Side-chain recognition between a nanobody and an MPN domain protein

The target is an MPN domain-containing protein from Planctomycetota, possibly a single domain of it: MLVISAQAVAKIIEEAQRAYPHEGCGMLVGRREGEDFVVTEAPTAANENTDRPKVWYDLSPEDQLRISRDAQKRGLDVIGYYHSHPDHPAAPSEGDRSRAFGSFVYVIASVEKGKYKVMTAWTLDDEMAFPEHTAKFTRVEIK

The starting binder is a nanobody: QVQLQESGGGLVQAGGSLRLSCAASGNLLDMKIMGWYRQAPGKEREFVAAIHLLGPTKYADSVKGRFTISRDNAKNTVYLQMNSLKPEDTAVYYCASLDRGYWGQGTQVTVSS

Residues are numbered sequentially along each chain, not by an antibody scheme. All structures and binding effects here are computed rather than measured, and may be mistaken.

The site includes a helix bearing the target's Pro61, Gln64 and Leu65, the strand residues Val78 and Tyr81, a stretch from Arg97 to Phe104, and another from Glu127 to Glu132. At the outset, the binder's CDR2 lies against the helix and the target's Tyr81, Phe101 and Phe104. CDR1 reaches Pro61 and Phe101, CDR3 and the framework meet Phe130, and the binder's Arg45 forms a salt bridge with Glu132. Each mutant is compared with the baseline, the best design up to that point.

The binder carrying L54F, in CDR2, is predicted to bind far less well than the baseline. The binder's Leu54 sits among the target's Gln64, Leu65, Val78 and Phe104, whereas the mutant cannot be placed on the target with confidence. Phenylalanine is also hydrophobic, but its broad, rigid ring may be too large for this recess.

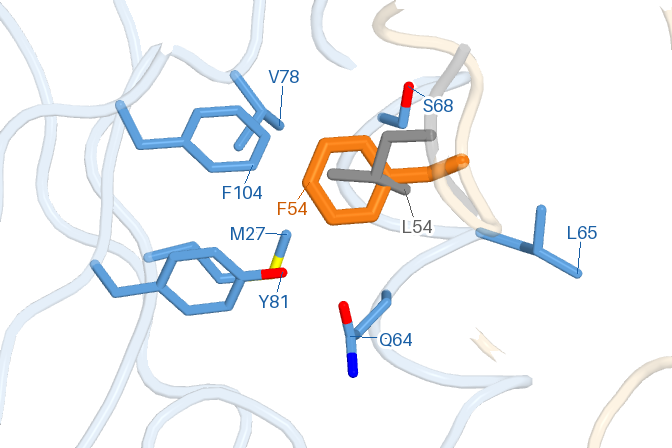
The L54F swap near the target's Gln64, Leu65, Val78 and Phe104, with the old side chain gray, the new one orange and target residues blue. Each close-up shows one of several predicted models, with close polar atoms joined by dashes; a bond that most other predictions lack is treated as absent in the text.

Incorporating H52I, also in CDR2, is expected to reduce affinity sharply. The binder's His52 rests against the target's aromatic Tyr81, Phe101 and Phe104, and with isoleucine no reliable binding arrangement emerges. A branched aliphatic group presumably cannot stand in for a flat, polar ring among these neighbors.

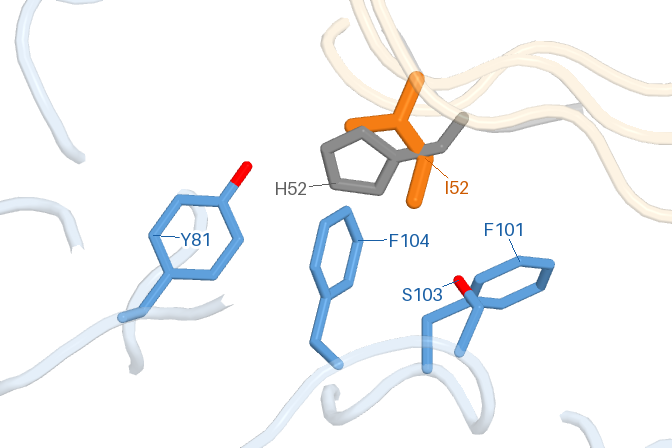
The H52I swap with the target's Tyr81, Phe101 and Phe104.

In mutant A50P, predicted binding is greatly diminished. The binder's Ala50, at the start of CDR2, only grazes the target's Phe101, so lost contact hardly explains why the mutant's placement becomes uncertain. Proline lacks a backbone NH and restricts the chain, and may distort the strand that leads into the loop.

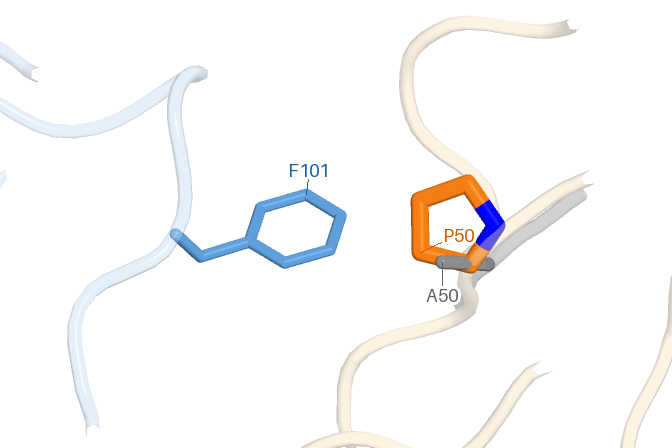
The A50P swap beside the target's Phe101, with the mutant laid onto the earlier design's pose.

With L29F in CDR1, modelled binding deteriorates severely relative to the baseline. The binder's Leu29 leans on the target's Pro61. The mutant adopts a different pose, in which its Phe29 has no consistent partner. The larger ring may not suit the original fit, though the contacts do not show why the binder moves.

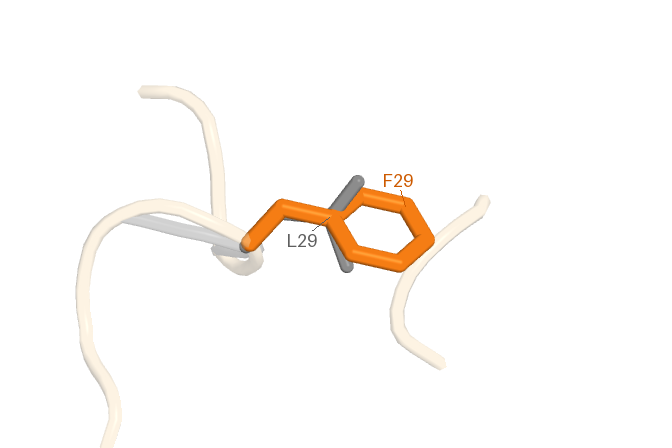
The L29F swap, with the old binder laid onto the new pose and no target residue close enough to draw.

If the binder takes on H52F, its engagement with the target is predicted to be badly impaired. The histidine's contacts with the target's Tyr81, Phe101 and Phe104 give way to a complex that cannot be modelled with assurance. Since both phenylalanine and isoleucine fare poorly, neither aromaticity nor hydrophobicity seems sufficient. The compact ring of histidine, or its polar nitrogens, may be what matters.

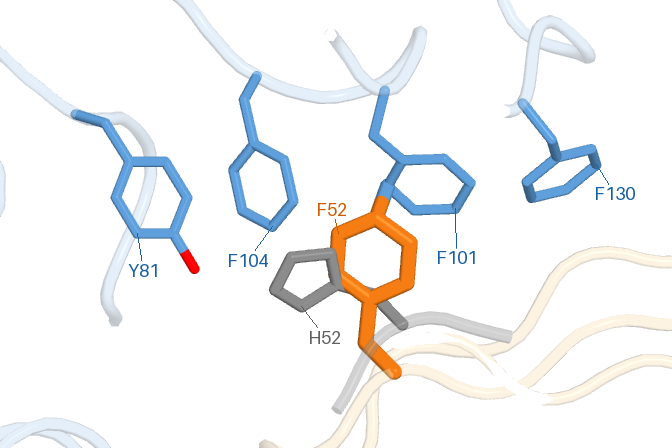
The H52F swap with the target's Tyr81, Phe101, Phe104 and Phe130.

The binder carrying L54V roughly matches the baseline in predicted binding. Valine keeps the leucine's contacts with the target's Gln64 and Val78 and loses those with Leu65 and Phe104. It also packs against Ser68, to which its backbone makes a hydrogen bond. These changes seem to offset one another, suggesting that the recess tolerates a smaller aliphatic group more readily than a larger ring. Leucine stays.

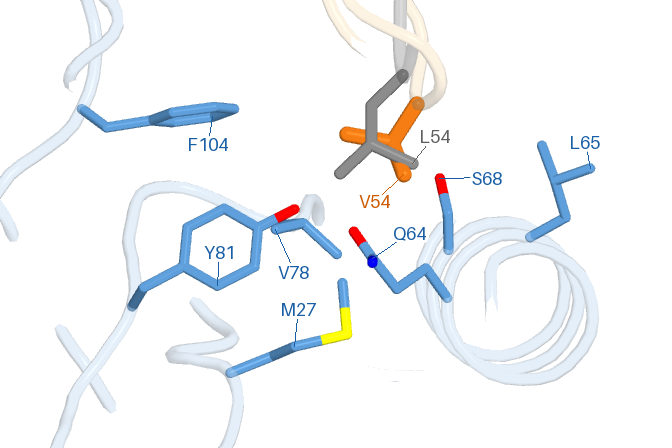
The L54V swap with the target's Gln64, Leu65, Ser68, Val78 and Phe104.

Incorporating K32L in CDR1 is predicted to boost affinity. The binder's Lys32 only brushes the target's Gln64, while leucine comes lightly against Trp56, Gln64, Tyr81 and Arg99. Such faint contacts do not settle the cause. Plausibly, the swap removes a positive charge from the vicinity of the target's Arg99 and offers a nonpolar surface to the nearby rings. This mutant becomes the baseline.

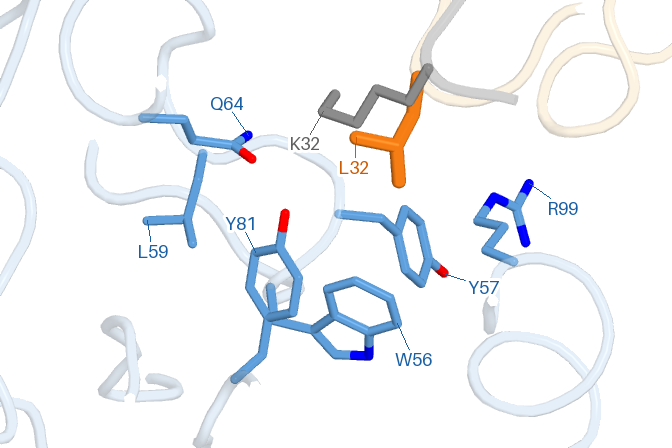
The K32L swap with the target's Trp56, Gln64, Tyr81 and Arg99.

In mutant L53D, computed binding falls steeply. The binder's Leu53, in CDR2, covers Pro61, Gln64 and Leu65 on the target's helix, and the aspartate version finds no convincing fit. A short, charged side chain probably gives up that nonpolar packing, and would be costly to strip of water against such a surface.

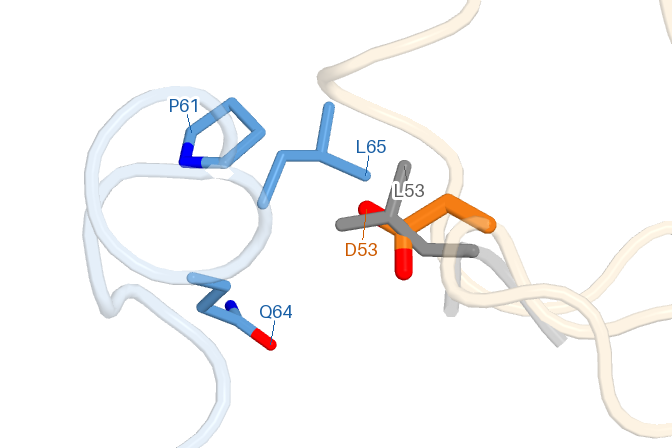
The L53D swap by the target's Pro61, Gln64 and Leu65, with the mutant laid onto the earlier design's pose.

For K58W, predicted binding is far below that of the baseline. The binder's Lys58, at the end of CDR2, now lies along the target's Phe101, Gly102 and Phe130. With tryptophan, the position of the binder is left in doubt. Aromatic neighbors might seem to invite an indole, but a slender, flexible lysine can probably follow a surface that the bulky ring cannot.

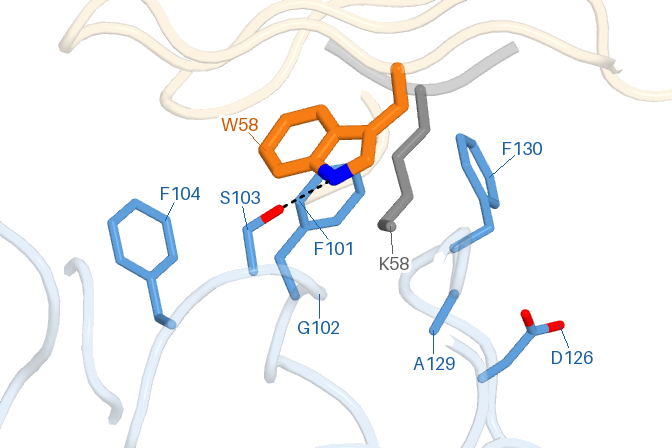
The K58W swap with the target's Phe101, Gly102 and Phe130.

If the binder takes on L98R in CDR3, its engagement with the target is expected to be enhanced. The binder's Leu98 packs against the target's Phe130. Arginine instead forms a salt bridge with the target's Glu127, hydrogen bonds to the backbone of Ala100 and Glu127, and rests against Glu132. Its long reach and multiple hydrogen bond donors appear well matched to this acidic patch.

Elsewhere, the binder's Trp103 gains contact with the target's Phe130, and the binder's Leu32 and Ile33 settle against the target's Arg99, so some of the benefit may come from closer seating overall. The swap joins K32L in the baseline.

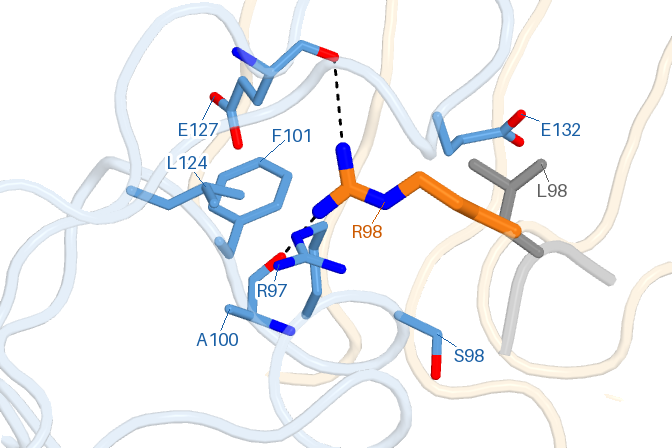
The L98R swap with the target's Ala100, Glu127 and Glu132.

The binder carrying D99T, in CDR3, is predicted to underperform this baseline. The binder's Asp99 makes only glancing contact with the target's Ser98 and Arg99. Threonine packs against that arginine, and the binder's Leu28 and Leu29 gain contacts with the target's Pro61 and Asp58, respectively. The added packing does not account for the decline. Losing a negative charge near the arginine might, even though the aspartate forms no salt bridge.

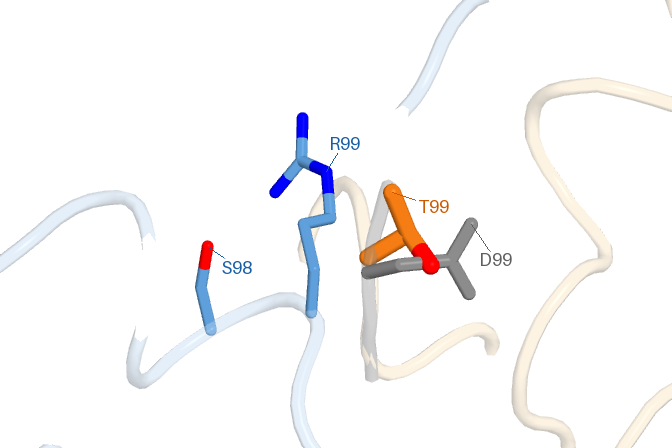
The D99T swap with the target's Ser98 and Arg99.

Incorporating T57I in CDR2 should leave predicted affinity about the same. Threonine and isoleucine alike only skim the target's Phe101, and the binder's Lys58 loses its contact with the target's Gly102. Extra hydrophobicity apparently earns little where a side chain is scarcely engaged, and the swap is not kept.

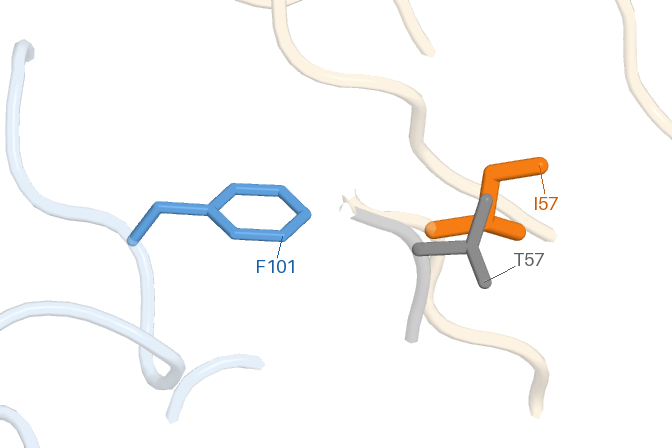
The T57I swap beside the target's Phe101.

In mutant L54Q, modelled binding is diminished. The binder's Leu54 contacts the target's Gln64, Leu65 and Val78 in the current baseline. Glutamine hydrogen bonds to the target's Ser68 and the backbone of Gln64, and packs against Val78 and Phe104. In addition, the binder's Pro56 meets the target's Ser103, and its Lys58 forms a salt bridge with the target's Asp126.

These polar gains may not repay the cost of removing an amide from water and giving up contact with the target's Leu65. Taken with the phenylalanine and valine mutants, the result suggests a preference for an aliphatic group of modest size.

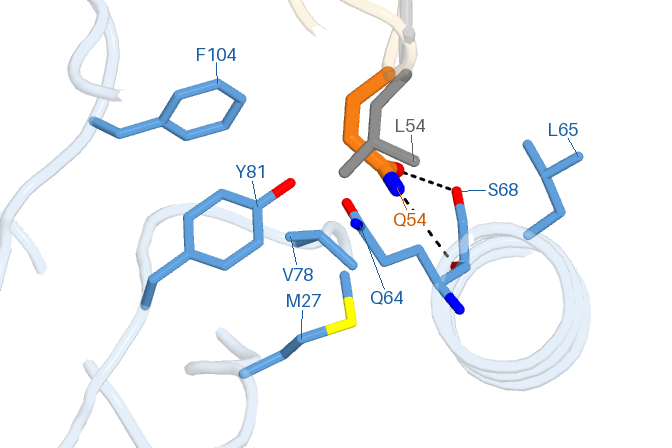
The L54Q swap with the target's Gln64, Leu65, Ser68, Val78 and Phe104.

With D99V, predicted binding deteriorates relative to the baseline. Valine replaces the aspartate's light touch on the target's Ser98 and Arg99 with packing against the arginine, and the binder's Leu28 gains contact with the target's Pro61. Valine and threonine both remove the charge, which supports an electrostatic explanation. Both also branch close to the backbone, however, so an effect on the shape of CDR3 remains possible.

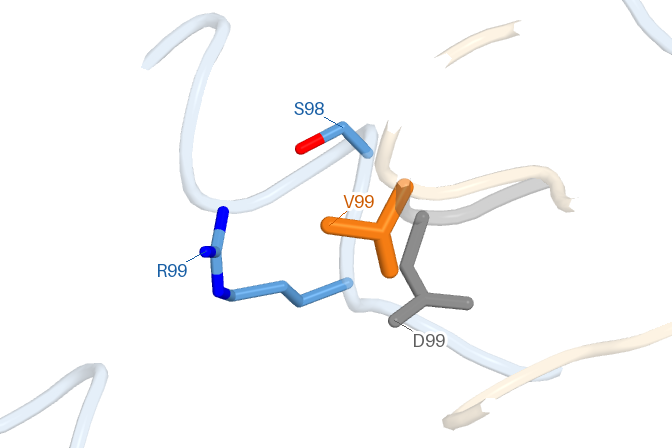
The D99V swap with the target's Ser98 and Arg99.

If the binder takes on I51L in CDR2, its computed engagement with the target is essentially preserved. Either side chain has only marginal contact with the target's Phe101. Exchanging these isomers seems to change little that the target encounters, and isoleucine is retained.

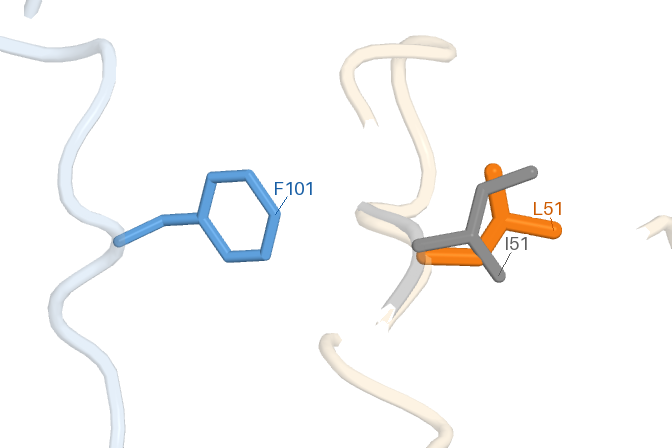
The I51L swap beside the target's Phe101.

The best design overall carries K32L and L98R. It has a confidently modelled interface and is predicted to bind far better than the starting nanobody: QVQLQESGGGLVQAGGSLRLSCAASGNLLDMLIMGWYRQAPGKEREFVAAIHLLGPTKYADSVKGRFTISRDNAKNTVYLQMNSLKPEDTAVYYCASRDRGYWGQGTQVTVSS

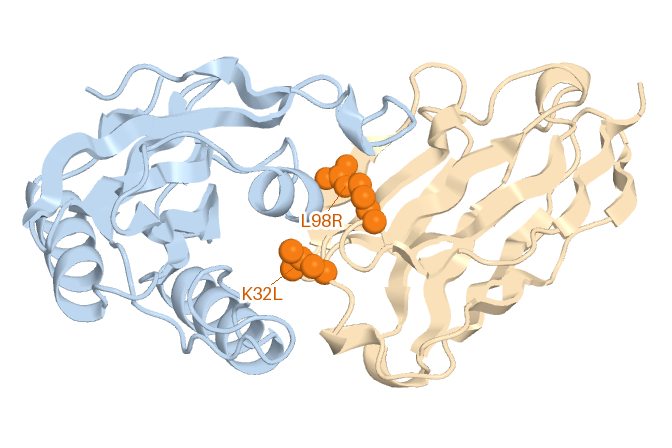
The final complex, with the target pale blue, the binder pale orange and the side chains that differ from the start as orange spheres.

For this target, the predictions favor a largely nonpolar interface centered on CDR2, with charges placed to suit their neighbors. The binder needs histidine at 52 among the target's Tyr81, Phe101 and Phe104, leucine at 53 against the helix, and leucine or valine at 54 near Val78. Leucine is preferred at binder position 29 by the target's Pro61 and at 32 by its Arg99, with lysine at 58 along its Phe101. In CDR3, the models favor arginine at 98, reaching the target's Glu127, and aspartate at 99, near the target's Arg99.

The binder's Ile33 and Pro56 also pack on the target's Phe101, while its framework residues Tyr37, Arg45 and Trp103 meet Phe130 and its Phe47 meets Met128. These positions are untested, as is the binder's Arg100, which lies close to the like charge of the target's Arg99. Conservative swaps at binder positions 51 and 57 make little predicted difference. The models argue against bulky rings at 29, 54 and 58, proline at 50, isoleucine or phenylalanine at 52, aspartate at 53, glutamine at 54, and threonine or valine at 99, even where a swap adds contacts.